The target was a nodulation protein L family protein from Limosilactobacillus.

Target sequence: MLNKIKVDQRLLEQNQRLLQHLNTSCLNKRQVQQLLSEIFGYQLDDSNQFLLPFYSDYGRNIKLGKNVSVSCNVMMADKAGIKIGDDVEIGSGTSLLTVDGDQQGPIIIDSGVRMGGNVIVLPNVHIGDHAVISAGSIVAHDIQAKERILQGGN

Starting binder sequence: GKERFSLPLENYPGIKEIKVEVEQKPDGRWVSKIMIPEKGLESNVYSEKRLSAKRLVELARLVLAQ

Computed backbone of the complex, before any changes:
């Protein structure tokens, strides 16, 4: 299904200011959690861990479960929606792109997924629960539950 | 089997082409390996369909932008 992406320009600009503050300031854990909650538009569960810098292009279309671990330099281009389940690990430098050229659409990452570093997930991808995605992969199709995408291709 | 070829990379200083290796897996899905020797980079793209040359170059630019 193709949806036109609508963003609130004021929230988009607010997100940029909040990200600049988040990534350039000396903040304690409580301050980081508060800023991320403002970026996401809801109270971030304390079990989630974000290493900085963190990037998003809107912020308000990211939904997270519990016990999510996000390493540094992760980019969530969330204009078309990103849903992440419980117990997900996202490696450093990974990009989740809900818009890429002519392609747009949500990304759904089910519970228990583990992603290595420098992974690129493209629009309209659903990654099934407990799948494992090796570092450096570009995921352009759905991944089945418990599927393992291993380094060195297949 | 595996198919190997090169594609031009326009307007990127120091890199004039990318190397590509494409294989269709037994389940019908595709793996496209994008290789950029000048940067020591390799990325496997996992897709439902064989990717066009234009798309492969676009993905190479994403890899280079990381």
């Amino acid at each position: 299904m193709l949806n036109k992406i609508k963003v609130d320009q004021r929230l988009l600009e607010q997100n940029q200011r909040l990200l600049q503050h988040l990534n350039t300031s000396c903040l304690n854990k409580r301050q980081v959690q508060q800023l991320l909650s403002e970026i996401f538009g809801y109270q971030l569960d304390d079990s989630n861990q974000f290493l900085l810098p963190f990037y998003s292009d809107y912020g308000r279309n990211i939904k997270l479960g519990k016990n999510v671990s996000v390493s540094c330099n992760v980019m969530m281009a969330d204009k078309a929606g990103i849903k992440i389940g419980d117990d997900v690990e996202i490696g450093s430098g990974t990009s989740l792109l809900t818009v890429d050229g002519d392609q747009q659409g949500p990304i759904i990452i089910d519970s228990g997924v583990r992603m290595g570093g420098n992974v690129i997930v493209l629009p309209n991808v659903h990654i099934g629960d407990h799948a494992v995605i090796s570092a450096g992969s570009i995921v352009a199709h759905d991944i089945q539950a418990k599927e393992r995408i291993l380094q060195g291709g297949n | 089997g595996k198919e190997r070829f090169s594609l031009p990379l326009e307007n990127y200083p120091g890199i004039k082409e990318i190397k590509v290796e494409v294989e269709q897996k037994p389940d019908g899905r595709w793996v496209s390996k994008i290789m950029i020797p000048e940067k020591g980079l390799e990325s496997n793209v996992y897709s439902e369909k064989r990717l066009s040359a234009k798309r492969l170059v676009e993905l190479a630019r994403l890899v280079l932008a990381q």

The structures here were computed, and every effect on binding is a prediction drawn from them, not a measurement.

## Positions 43 and 55

Let's begin with two edits to the binder, S to V at position 43 and R to G at position 55. Predicted binding was far weaker than for the starting design, our baseline. Binder S43 had rested against target I138, and R55 had formed a salt bridge with target D100. Glycine cannot make that bridge and may have loosened the helix, but the variant could not be placed reliably on the target.

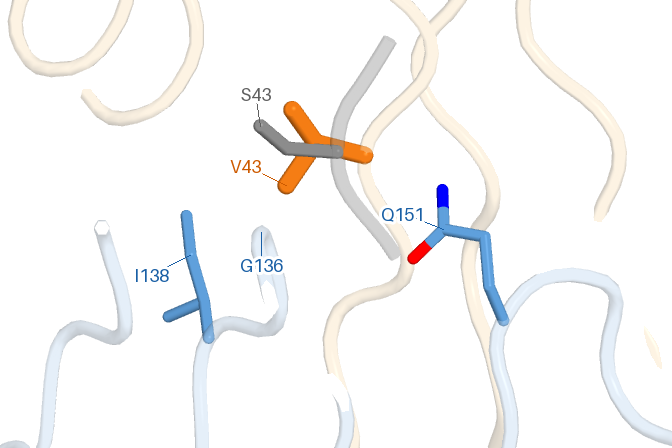
S to V at position 43, old side chain gray and new orange, with target G136, I138 and Q151 in blue. Dashes in these pictures mark polar contacts in a single prediction; the text goes by what most predictions agree on, which may be fewer bonds.

## Position 48

With E to A at position 48, predicted affinity rose. The glutamate, in a binder loop, had leaned on target H141, whereas alanine only grazed it. Less contact is no obvious reason for a gain; perhaps confining a long, charged side chain there had cost more than it returned. This variant became the baseline.

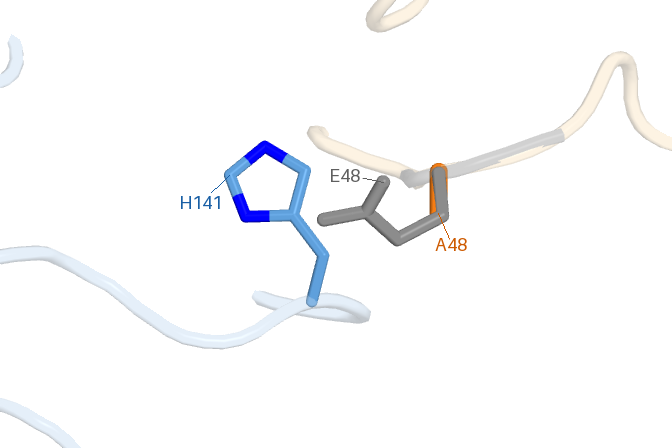
E to A at position 48, beside target H141.

## Position 42

Next, E to S at position 42 left predicted binding about the same. On the binder's fourth strand, glutamate had merely brushed target G136, G152 and G153, and serine found no lasting partner. There was apparently little to lose, and the baseline stayed.

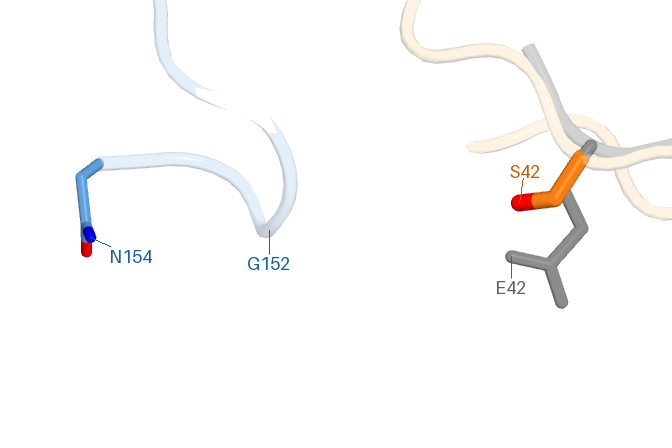
E to S at position 42, with target G152 and N154.

## Position 46

Predicted affinity fell steeply with Y to V at position 46. This fourth-strand tyrosine had lain against target S137, H141 and I149, while its backbone paired with those of I138, A140 and H141. Valine kept contact and a backbone hydrogen bond with H141 and reached G153, but lost the rest. Binder R29 also lost its packing against H141. New contacts from binder V31, N44 and Q66 evidently did not compensate.

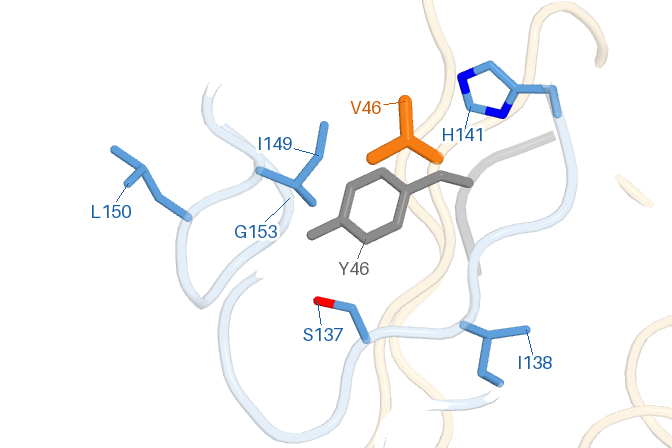
Y to V at position 46, among target S137, I138, H141, I149 and G153.

## Positions 41, 46 and 62

One variant combined L to Y at position 41, Y to V at position 46 and L to R at position 62. It came out far behind in the prediction, without a trustworthy bound structure. Binder L41 had lacked a regular partner, and L62 had touched target L97. The valine edit, already damaging alone, may have been enough to explain this.

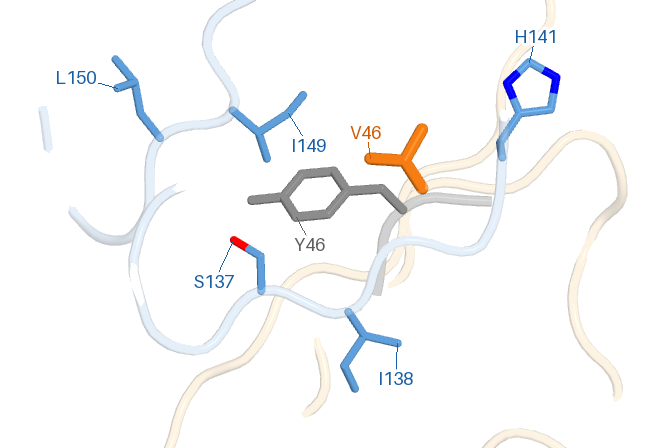
Y to V at position 46 in the combined variant, with target S137, I138, H141 and I149.

## Position 46 again

For Y to S at position 46, the predicted effect was strongly negative. Of the tyrosine's contacts, only a backbone hydrogen bond to target H141 remained. So neither a small hydrophobic residue nor a small hydroxyl-bearing one could stand in, which suggests that the broad ring helped hold the strands together.

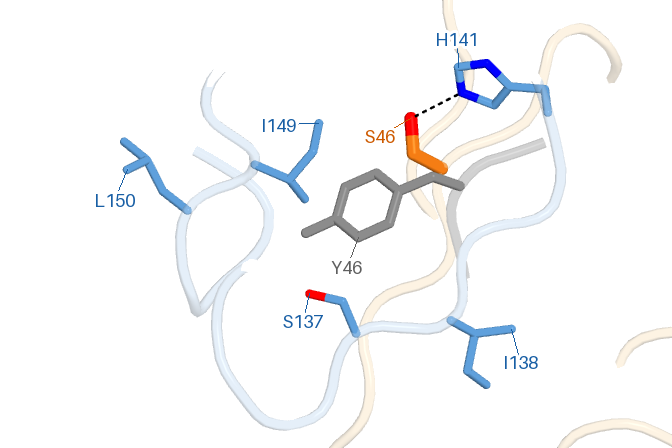
Y to S at position 46, with target S137, I138, H141 and I149.

## Positions 44 and 47

Together, N to H at position 44 and S to N at position 47 made predicted binding much weaker. Binder N44 had paired with the backbone of target I138, and S47 had skimmed A140 and H141. Larger side chains might have crowded the fourth strand, though the modelled complex was too uncertain to tell.

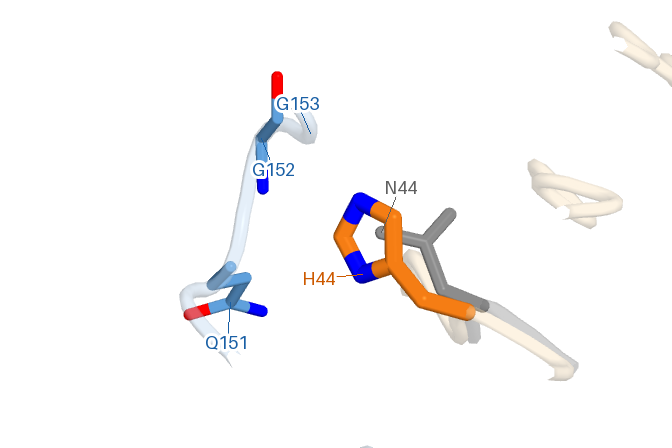
N to H at position 44, near target Q151, G152 and G153.

## Positions 55 and 62

Now to the helix, where R to P at position 55 and L to V at position 62 gave far lower predicted affinity. The original residues had bridged to target D100 and touched L97, respectively, and no dependable arrangement emerged without them. Proline removes the charge and can distort a helix, while valine shortens the reach; either could have mattered.

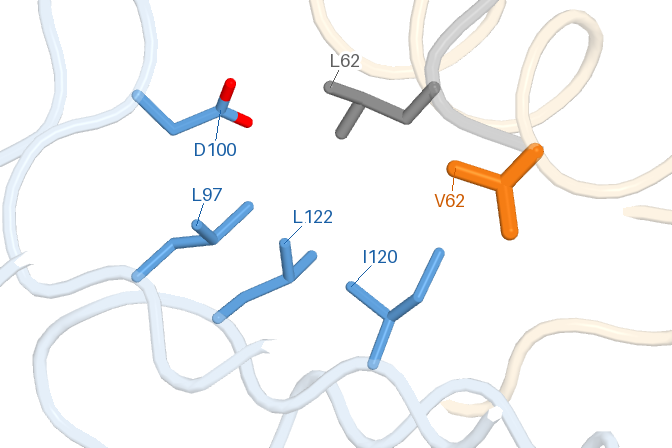
L to V at position 62, with target L97, D100, I120 and L122.

## Positions 50 and 65

Predicted affinity held roughly level with R to K at position 50 and A to S at position 65. Neither the loop site nor the helix site engaged the target steadily, before or after. Elsewhere, binder L62 reached target I120 and Q66 hydrogen-bonded to S95, while binder S43 lost its bond to G136. These shifts may have cancelled out, and neither edit was kept.

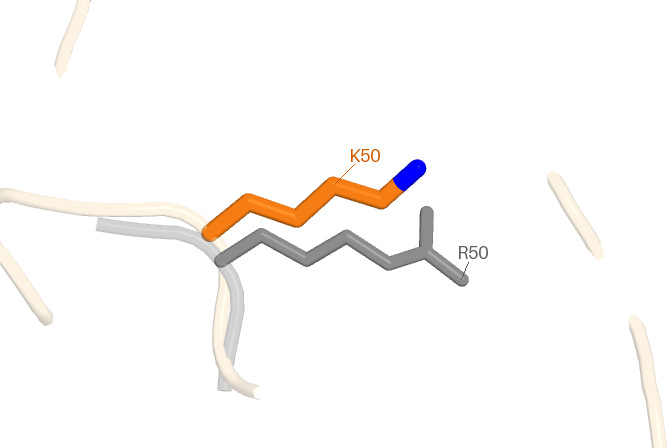
R to K at position 50, with no target residue near enough to draw.

## Positions 45 and 62

After V to L at position 45 and L to H at position 62, predicted affinity fell sharply. Binder V45 had sat against target I138, and L62 against L97. One hydrophobic contact thus received more bulk and the other more polarity, but with the variant's placement unresolved, we cannot assign the blame.

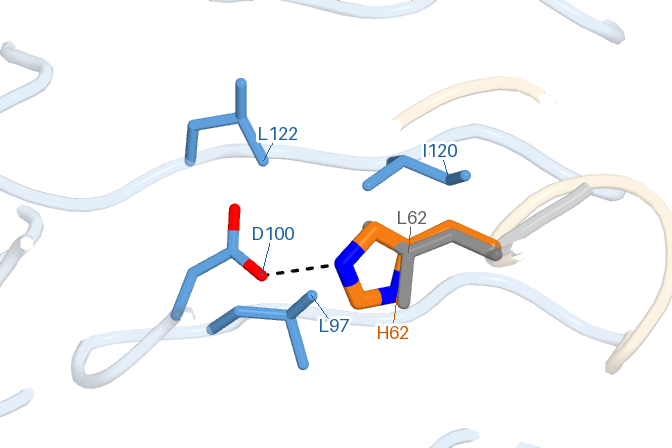
L to H at position 62, with target L97, D100, I120 and L122.

## Positions 25 and 62

The variant with K to Q at position 25 and L to K at position 62 came out ahead in the prediction. Position 25, on the binder's second strand, had no stable target contact either way. K62 preserved the contact with target L97 and added a salt bridge to D100. Think of lysine as a hydrocarbon stem with a charged tip, suited to just such a pair of neighbours. It was the likelier contributor, although never tested alone, and both edits entered the baseline.

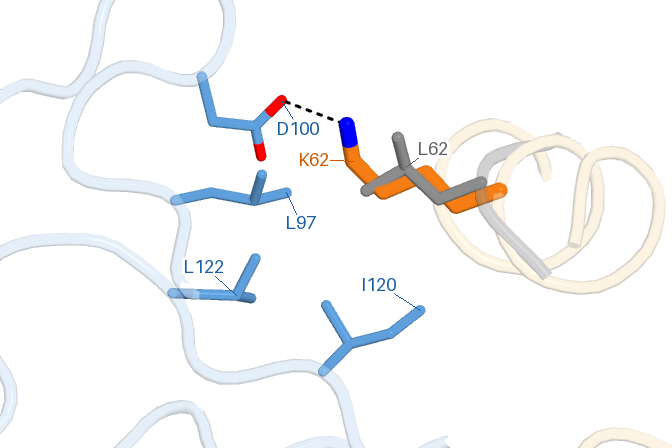
L to K at position 62, with target L97, D100, I120 and L122.

## Positions 48 and 59

With A to T at position 48 and L to Y at position 59, predicted binding was far weaker. Threonine pressed more closely on target H141, while helix position 59 traded target I138 for L122. Binder K62 gained I120, but S43 lost its packing against I138 and R55 its bridge to D100. Possibly the bulky tyrosine displaced the helix, though threonine may have contributed.

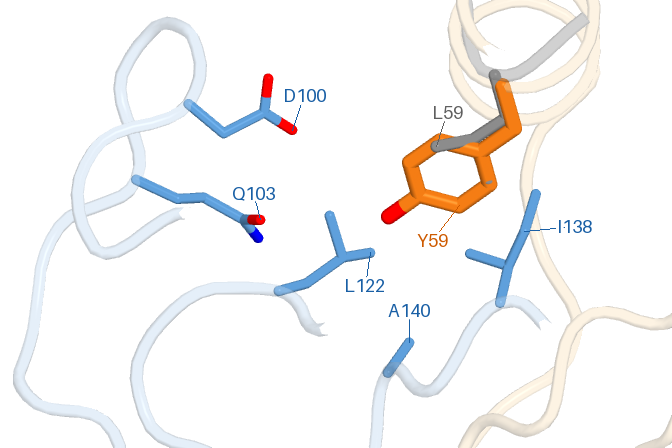
L to Y at position 59, among target D100, Q103, L122, I138 and A140.

## Positions 6, 15 and 42

Then came S to V at position 6, I to V at position 15 and E to S at position 42. Predicted affinity was higher, and all three were carried forward. Positions 6 and 15 made no persistent target contact, before or after. In this baseline, the backbone of E42 had bonded to target Q151; serine instead hydrogen-bonded with N154, including backbone to backbone. Binder N44 also gained bonds to target Q151 and G152. Remember that the serine edit alone had been neutral earlier, so any benefit from it may have depended on other edits.

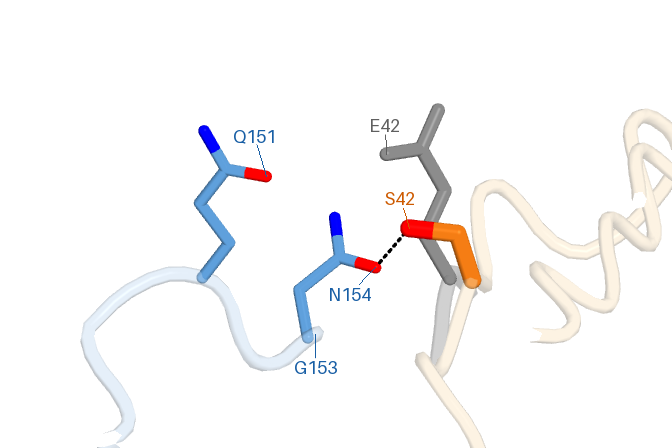
E to S at position 42, with target Q151, G153 and N154.

## Positions 43 and 55 again

The predicted effect of S to A at position 43 with R to P at position 55 was strongly negative. Binder S43 had touched target I138 and bonded to the backbone of G136, while R55 had paired with D100. No reliable complex emerged, but losing the hydroxyl, losing the charge and straining the helix were all plausible causes.

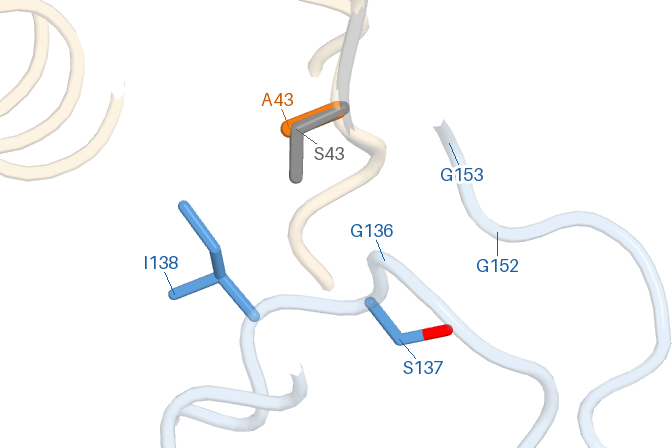
S to A at position 43, overlaid on the baseline's pose, with target G136, S137 and I138.

## Position 41

Changing L to V at position 41 made little difference to predicted binding. On the fourth strand, valine settled against target N154, which leucine had hardly reached. A nonpolar contact with that polar terminal residue was presumably worth little, and the baseline kept leucine.

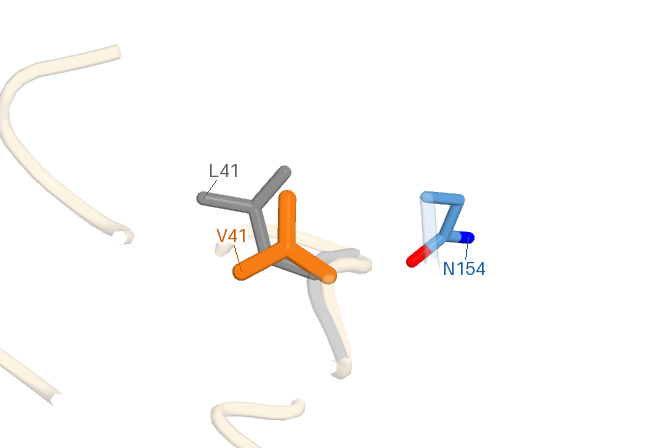
L to V at position 41, beside target N154.

## Positions 47, 48 and 62

A variant carrying S to L at position 47, A to V at position 48 and K to V at position 62 came out far behind in the prediction. Binder S47 and A48 had lightly touched the region around target H141, and K62 had engaged L97 and D100. Valine could not supply that salt bridge, though an uncertain binding geometry left each edit's share unknown.

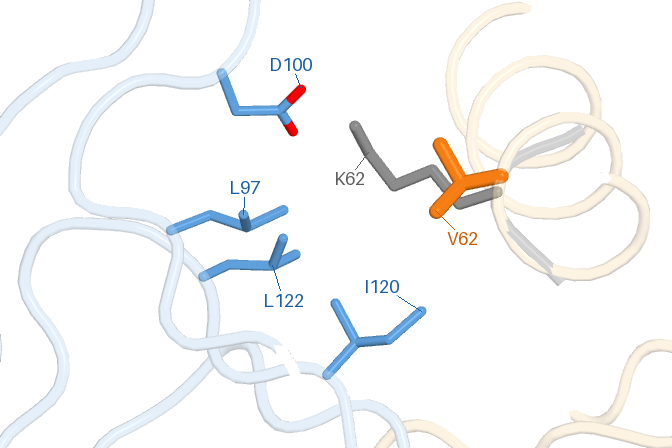
K to V at position 62, overlaid on the baseline's pose, with target L97, D100, I120 and L122.

## Position 45

With V to W at position 45, predicted affinity was much lower. Valine had fitted against target I138, and the tryptophan variant had no convincing placement. Both residues are hydrophobic, so the likely trouble was size, with too little room for the rings beside the paired strands.

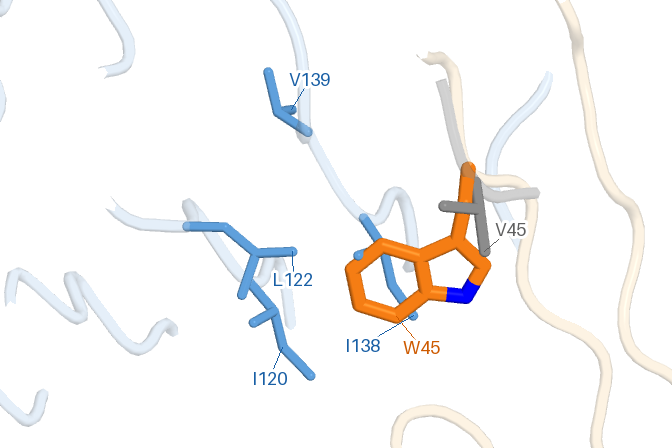
V to W at position 45, overlaid on the baseline's pose, with target I120, L122, I138 and V139.

## What the predictions favored

The best design overall had far stronger predicted binding than the start. It carried S to V at position 6, I to V at position 15, K to Q at position 25, E to S at position 42, E to A at position 48 and L to K at position 62.

Final binder sequence: GKERFVLPLENYPGVKEIKVEVEQQPDGRWVSKIMIPEKGLSSNVYSAKRLSAKRLVELARKVLAQ

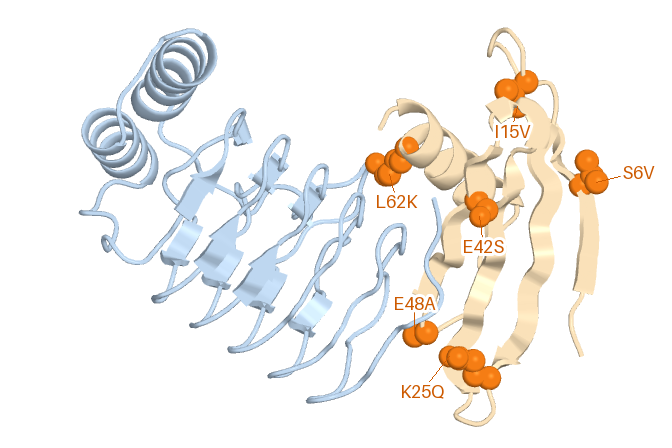
The final complex, with the target pale blue, the binder pale orange and side chains that differ from the start as orange spheres.

So what did this target want? The predictions favored a binder strand pairing through N44 and Y46 with the backbone of target I138, A140 and H141, and extending through S42 to N154. They preferred the large aromatic tyrosine at 46, compact valine at 45 and small alanine at 48. Binder S43, V45 and L59 gathered around target I138.

Around that core, the favored design offered positive charges: R29 to target E147, and R55 and K62 to D100, with the lysine also covering L97. The clearest things to avoid were shrinking position 46 and putting a bulky ring at 45. Glycine or proline at 55, tyrosine at 59, and valine or histidine at 62 also accompanied much weaker predicted binding, though always alongside other edits.